# Reading a nanobody interface with HypC

The target was the hydrogenase maturation protein HypC from Gammaproteobacteria: MCLAIPMKIIELSNNIANCEAAGVRREVSVQLLLDQTIEVGDYILVHLGYAIQKIPAPDAVASRKTYDDMRAALALSKSPRRGKDHA

The starting binder was a nanobody (VHH): DVQLVESGGGLVQAGGSLRLSCAASGFTSSTLLMYWGRQAPGKGREWVSGILAKSGRTAYASSVKGRFTISRDNAKNTLYLQMNNLKPEDTALYYCAKFEYPGGIYIDYWGQGTQVTVSS

Structure prediction before any mutation:
Amino acid sequence: MCLAIPMKIIELSNNIANCEAAGVRREVSVQLLLDQTIEVGDYILVHLGYAIQKIPAPDAVASRKTYDDMRAALALSKSPRRGKDHA
Amino acid sequence: DVQLVESGGGLVQAGGSLRLSCAASGFTSSTLLMYWGRQAPGKGREWVSGILAKSGRTAYASSVKGRFTISRDNAKNTLYLQMNNLKPEDTALYYCAKFEYPGGIYIDYWGQGTQVTVSS
């Protein structure tokens, strides 16, 4: 069980979104969401290089804050370890 | 609680076909995605095909598009992968998986997999 960070769409071209989270950019396939309106600035949940759902902005912001708080707490206690959630 | 049990693997000659099944228990309204992955010896895990629980929209990795078809029987909570025109490169352990996102928590469940071996 892992915490996932919603990614923000920075650029969108055809079936590929360039997305950002936590200072990292990734190209993501949006094949699964072509039946929806997707725009630059939208937040998406990404799994293994594929966008699976749009996330409302308030929910995405809350999720990113929870993640940031958890990382800050781990940094204060010991060496943090990052899982392979998105590889 | 949640179980994913794959079946239908085996040994097949190149050019042949197999149909994989995944019996899934515990499907809920929180399920977003069902998918197949595979892992070949000496290689990392590869995403093969997925289907969204709500819309039924599908996606395929480029290596299998046109040869594999994912489908789901909602009444039986069963996921299928029809594999046609199999190649030796398709040899791998195939596993099904379920992804849920209840309340901002990422949950991914995997089965143990079924072996597919394609001889040339």

The site combined the target's strand residues L45, H47, Y50, I52 and Q53 with its L48 loop, its loop from Q31 to D35, and its N-terminus. The binder's CDR2 lay against the Q31–D35 loop, CDR1 and CDR3 met at target H47, and CDR3 also reached the N-terminus.

Every structure, gain, loss and tie described here was computed rather than measured. Numbering is sequential along each chain and follows no antibody scheme. Each trial modified the current lead, meaning the best design up to that point, so substitutions always refer to the binder.

## The target's N-terminus and the surface around H47

Trial 1 made Y106→S in CDR3, where the tyrosine had rested against target C2, L3 and A4 and shared a backbone-to-backbone hydrogen bond with C2. Scoring placed its predicted binding above that of the starting design, and it became the current lead. Serine kept the hydrogen bond, which needs no particular side chain, but gave up the packing. These contacts did not explain the gain.

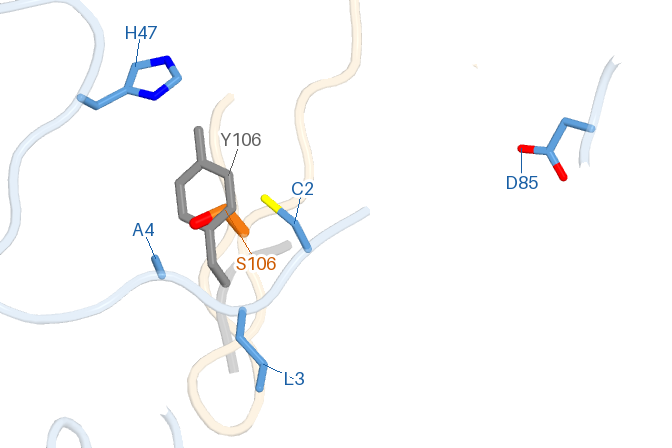
Y106→S near target C2, L3 and A4, with the old side chain gray, the new one orange and target residues blue. In every panel, a dashed line is a polar contact in that particular model; only those that persist from model to model count as bonds in the text.

Trial 2 made Y35→M in CDR1. The tyrosine had hydrogen-bonded to target H47 and packed against H47 and L48. The substitution was evaluated for its effect on binding, and the prediction was strongly unfavorable. No reliable binding arrangement emerged, so there were no new contacts to inspect. Methionine lacks both the ring and a hydrogen-bond donor, and either loss may have mattered beside the histidine.

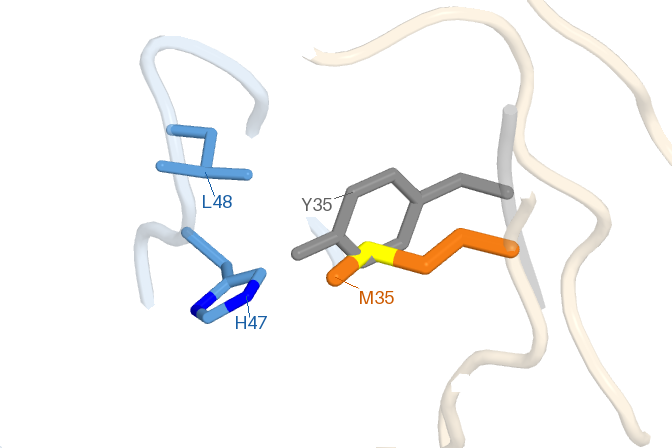
Y35→M beside target H47 and L48.

Trial 3 combined S55→Y + F99→T + I105→M. Binder S55 had grazed target D35, F99 had covered target L45, H47 and I52, and I105 had touched target M1. Together they yielded a far looser predicted binder, which could not be placed with confidence. Small, polar threonine may have left the strand surface uncovered, although its effect could not be separated from the others.

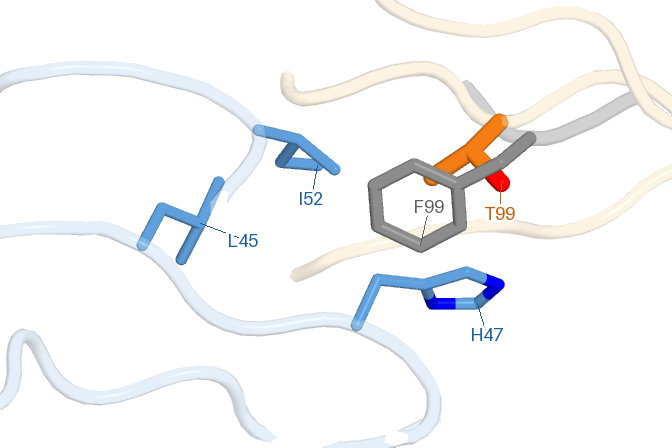
F99→T with target L45, H47 and I52.

Trial 4 made Y101→K, replacing a CDR3 ring that lay on target L45. Scoring put its predicted binding about level with the current lead, and Y101 was retained. Lysine still reached L45, though binder F99 lost its contact there. The hydrocarbon part of a lysine can pack against a leucine, which may explain why it could stand in for the ring.

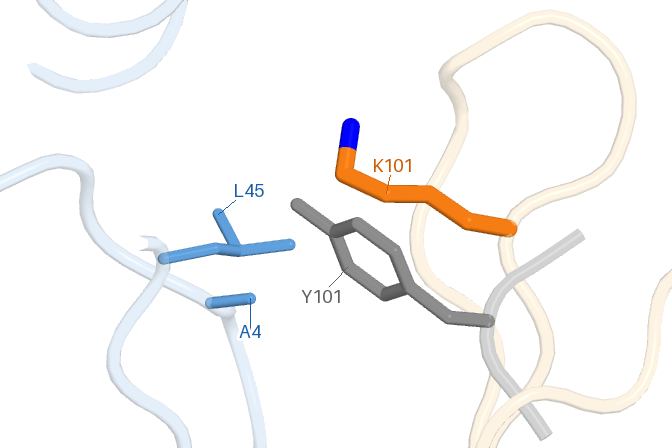
Y101→K near target A4 and L45.

## CDR2 and the target's Q31–D35 loop

Trial 5 made R57→M. The arginine had stretched along target L32, L33, L34 and D35, forming a salt bridge with D35. When its effect on binding was computed, the call was favorable, and M57 joined S106 in the current lead. Methionine packed against target L32, L34 and D35 without the salt bridge. This leucine-rich loop probably suited an uncharged chain, since an exposed ion pair often barely repays the cost of stripping water from its charges.

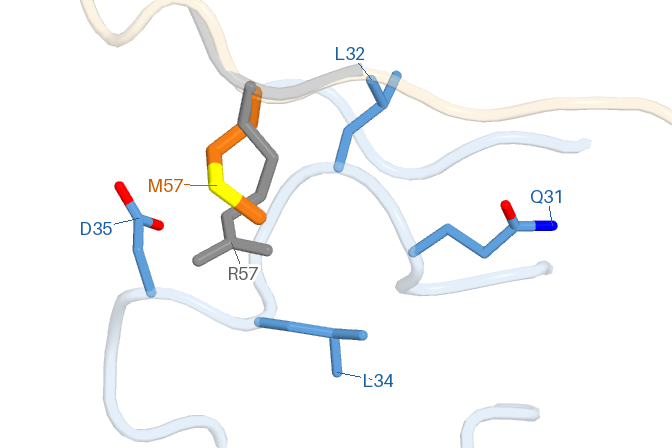
R57→M against target Q31, L32, L34 and D35, with the two binders superimposed.

Trial 6 made M57→K, exchanging the methionine that touched target L32, L34 and D35 for another unbranched chain. It yielded a looser predicted binder, so M57 stayed. Lysine kept only the contact with target L32. Its charged tip may have preferred water to the loop, suggesting that length and flexibility were not enough here.

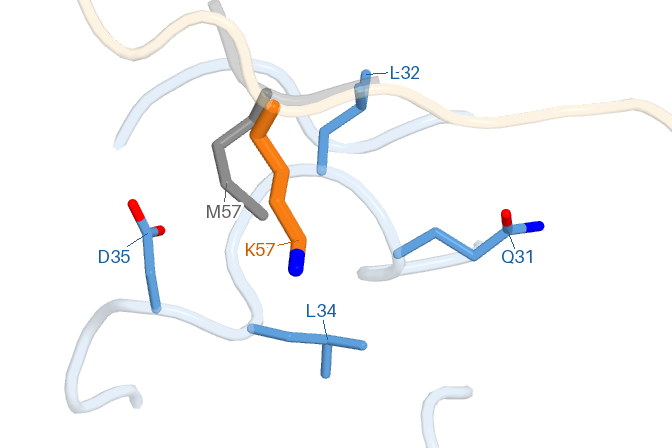
M57→K beside target Q31, L32, L34 and D35.

Trial 7 combined M57→K + F99→L + I107→Q. Binder M57 had made those same loop contacts, F99 had touched target L45 and H47, and I107 had no consistent partner. Scoring placed the variant's predicted binding below the current lead, and it was set aside.

K57 again reached only target L32, L99 met target H47 and I52, and Q107 found no steady contact. Elsewhere, binder L32 gained target Q53, while binder S106 packed against target A4 and hydrogen-bonded to its backbone. Given trial 6, lysine was a plausible cause of the decline.

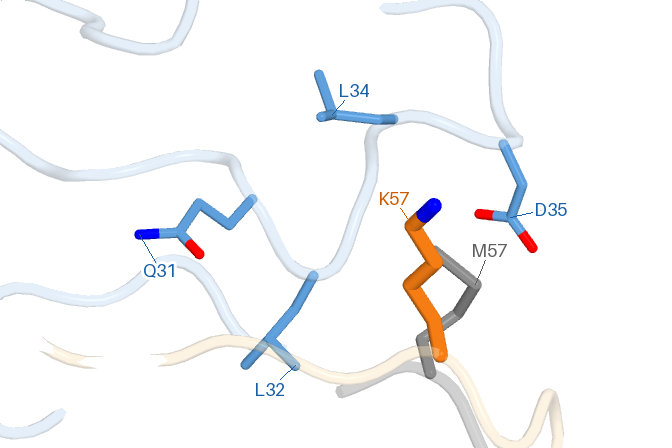
M57→K, one substitution of trial 7, with target Q31, L32, L34 and D35.

## The patch formed by target A4, L45 and H47

Trial 8 combined Y35→R + F99→L + S106→F. In the current lead, Y35 had rested on target L48, F99 had covered target L45 and H47, and S106 had only brushed target C2 and A4. The set was evaluated for binding, the prediction was favorable, and all three substitutions were carried forward.

The binder settled into a different pose. R35 hydrogen-bonded to target H47 while touching L48, L99 lay against target H47, and F106 covered target A4 and L45. Binder L32 left target I52, binder Y101 left target L45, and binder D108 lost its hydrogen bond to H47. R35 and F106 may thus have taken over the roles of other residues, but this trial could credit only the combination.

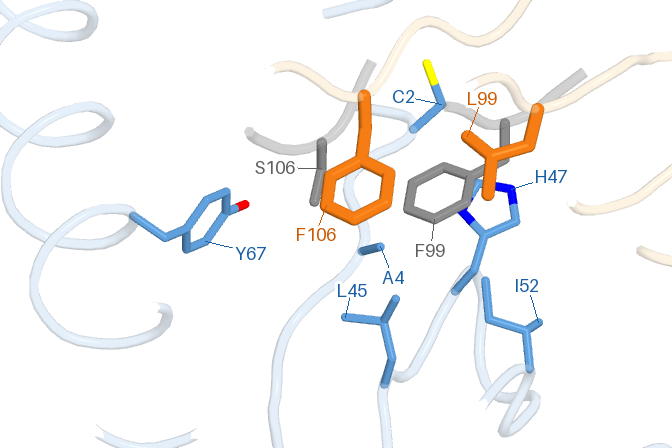
S106→F and F99→L among target C2, A4, L45, H47 and I52.

Trial 9 made F106→G, removing the ring that covered target A4 and L45. The result was a looser predicted binder, and F106 was kept. Glycine only skimmed target C2, L3 and A4, the pose moved, and binder R35 lost its hydrogen bond to target H47. New contacts from binder L32 to target I52 and Q53, and from binder L99 to target A4, did not compensate. The ring probably helped hold this particular pose, even though a small residue had beaten tyrosine here in the starting design.

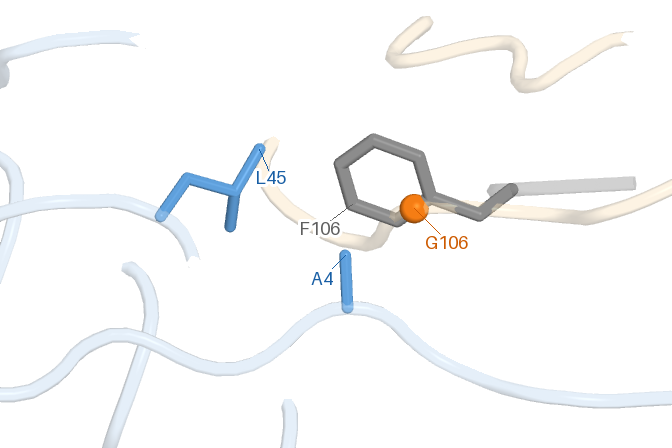
F106→G next to target A4 and L45.

## CDR2 and CDR3 across the target's strands

Trial 10 combined L52→S + L99→V + I107→T. Binder L52 had bridged target L32 and I52, L99 had touched target H47, and I107 had leaned on target K84. Scoring put predicted binding far below the current lead, with no dependable model of the complex. Each substitution removed nonpolar surface from a contact, so lost packing was a likely cause, though the share of each was unknown.

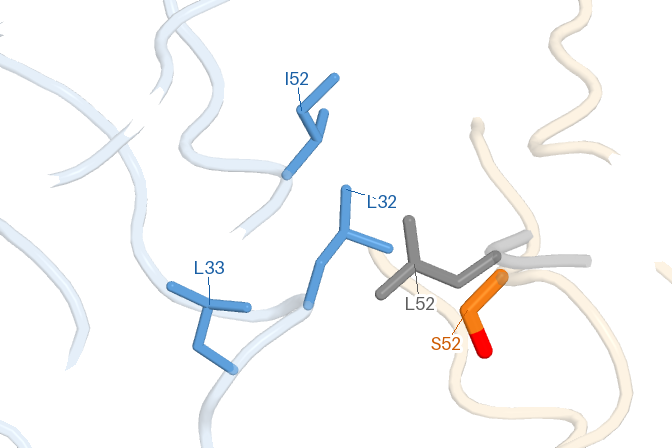
L52→S near target L32, L33 and I52, with the two binders superimposed.

Trial 11 made L99→Y at the leucine resting on target H47. Its computed effect on binding was strongly unfavorable. In a shifted pose, tyrosine packed against target A4, H47 and I52 and hydrogen-bonded to the backbone of C2 and A4. These added contacts did not explain the loss. Accommodating the ring and its hydroxyl may have displaced the binder from a better overall fit.

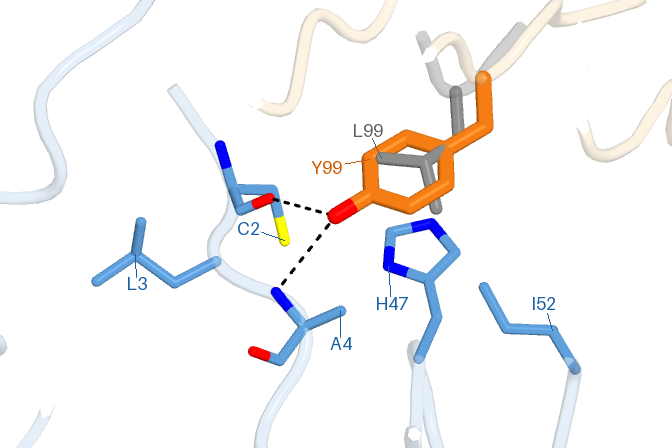
L99→Y among target C2, A4, H47 and I52.

Trial 12 combined G50→V + A59→Q + F106→Y. Binder G50 had grazed target L32, A59 had nestled against target Q31, L32 and Y50, and F106 had covered target A4 and L45. These substitutions yielded a much looser predicted binder with no credible pose. All three added bulk, so crowding was plausible, especially at the two small CDR2 residues, but none was tested alone.

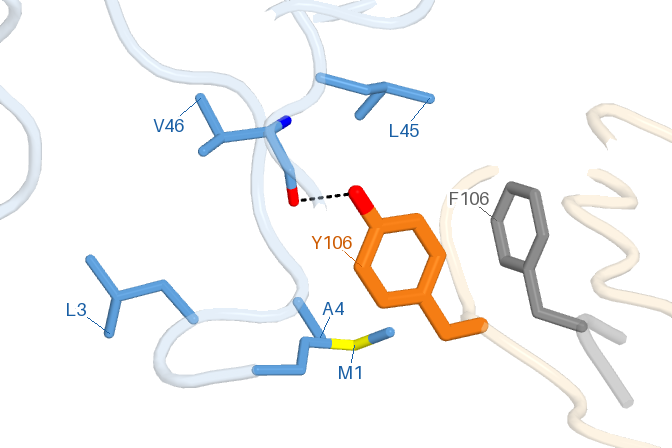
F106→Y near target L3, A4, L45 and V46.

## The flanks at target L32 and the C-terminal tail

Trial 13 combined I51→W + I107→Y + Y109→N. Binder I51 and Y109 had lightly touched target L32 and G83, respectively, while I107 had packed against target K84. Scoring placed predicted binding far below the current lead, and the complex could not be modelled confidently. Position 51 usually points into a nanobody's core, so tryptophan might have distorted CDR2, although the CDR3 substitutions could also have been responsible.

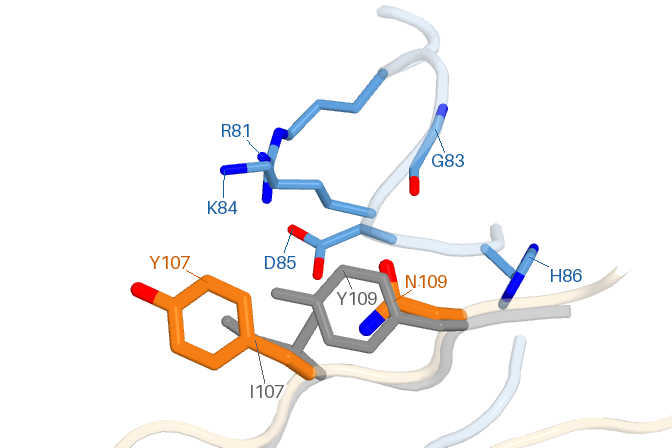
I107→Y and Y109→N near target G83, K84 and D85, with the two binders superimposed.

Trial 14 made D108→K, reversing the charge of a residue that by then only brushed target H47. The substitution was evaluated for binding, and the prediction was strongly unfavorable, with no trustworthy pose. So faint a contact did not account for so large a loss. One possibility was that the added positive charge was repelled by binder R35 or target K84.

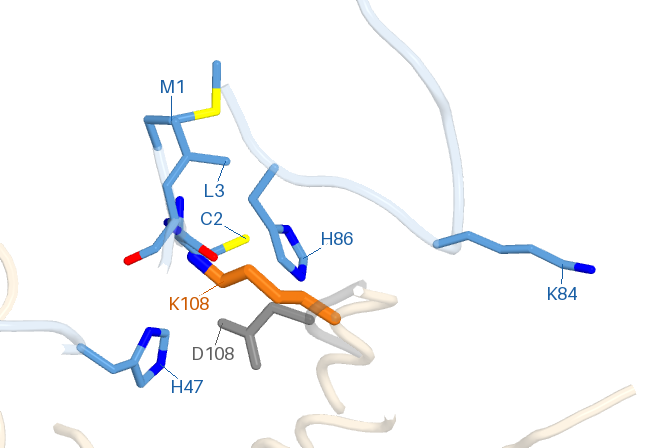
D108→K with target M1, C2, H47 and K84, shown with the binders overlaid.

Trial 15 made L52→V, shortening the side chain that spanned target L32 and I52. It yielded a far looser predicted binder whose position on the target was uncertain. Valine is also hydrophobic, but it is shorter and branches closer to the backbone. Leucine's reach and shape therefore seemed to matter, beyond its being nonpolar.

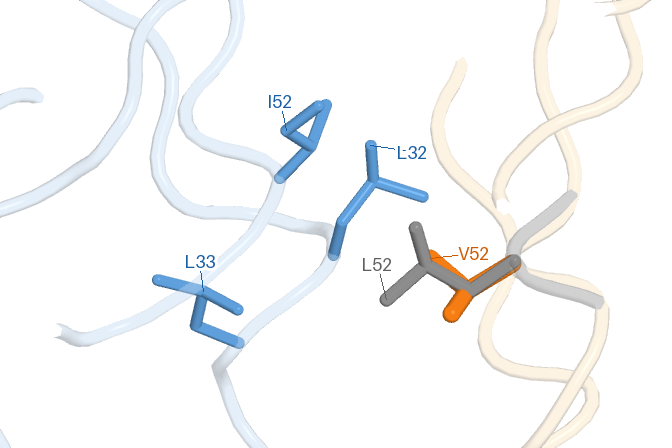
L52→V beside target L32, L33 and I52, with the binders overlaid.

Trial 16 made I107→R at the isoleucine lying against target K84. Scoring put its predicted binding far below the current lead. The pose changed, and arginine found no lasting partner on the target. Isoleucine can pack along a lysine's hydrocarbon stem, whereas arginine probably brought two positive charges too close together.

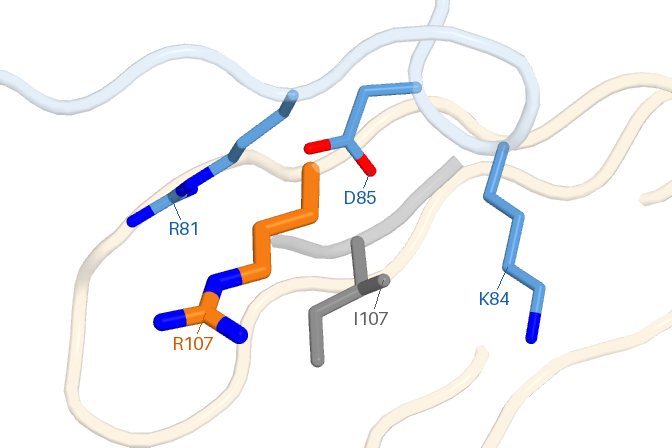
I107→R near target R81, K84 and D85.

## Contacts across the three CDRs

Trial 17 combined R35→Y + M57→R + I105→E. Binder R35 had hydrogen-bonded to target H47 and touched L48, M57 had lain along target L32, L34 and D35, and I105 had no steady contact. The computed call on binding was unfavorable, and the current lead stood.

In a shifted pose, Y35 packed against target H47 and L48 without the hydrogen bond. R57 kept the loop contacts and hydrogen-bonded to the backbone of target Q31, while E105 grazed target A4. Binder L32, Y101 and F106 gained target I52, L45 and V46, respectively. Restoring the charge at 57 may have contributed to the decline, in keeping with trials 5 and 6, but it was not isolated here.

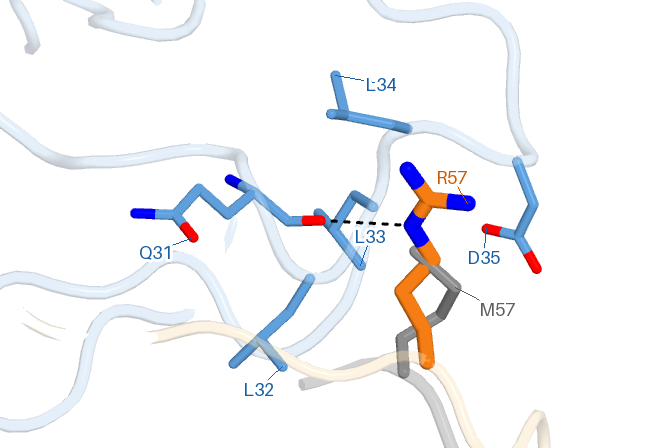
M57→R along target Q31, L32, L33, L34 and D35.

## What HypC wants from a binder

The best design came from trial 8 and carried Y35→R + R57→M + F99→L + Y106→F relative to the start. Its predicted binding was far better than the starting design's, and its interface was modelled with moderate confidence.

Its sequence was: DVQLVESGGGLVQAGGSLRLSCAASGFTSSTLLMRWGRQAPGKGREWVSGILAKSGMTAYASSVKGRFTISRDNAKNTLYLQMNNLKPEDTALYYCAKLEYPGGIFIDYWGQGTQVTVSS

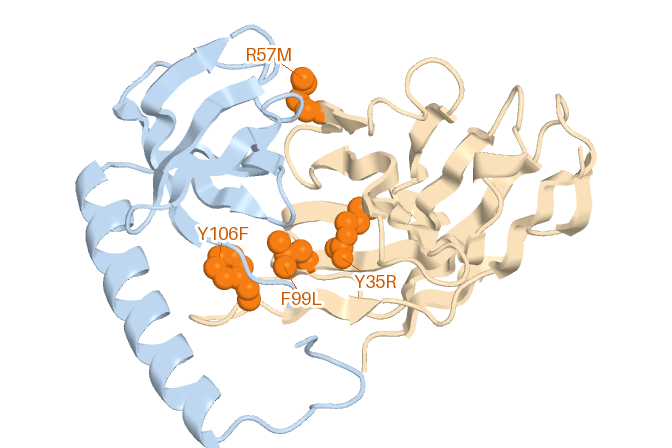
The whole final complex, with the target pale blue, the binder pale orange and side chains that differ from the start shown as orange spheres.

The predictions favored well-fitted nonpolar side chains at several binder positions: leucine at 52 across target L32 and I52, methionine at 57 along target L32, L34 and D35, leucine at 99 on target H47, phenylalanine at 106 over target A4 and L45, and isoleucine at 107 against target K84. At 35 they favored a side chain able to reach target L48 and hydrogen-bond to H47, although arginine was supported only alongside L99 and F106.

Binder W47, A59 and Y60 completed the modelled interface, though none was varied alone. W47 packed against target L32, L48 and Y50 and hydrogen-bonded to Y50, the small A59 fitted against target Q31, L32 and Y50, and Y60 made a backbone hydrogen bond with target Q31.

The predictions argued against positive charge at binder positions 57, 107 and 108, a shorter side chain at 52, methionine at 35, tyrosine at 99, and removal of the F106 ring. Extra hydrogen bonds and salt bridges did not reliably improve predicted binding, so each new contact had to be judged together with the pose of the whole binder.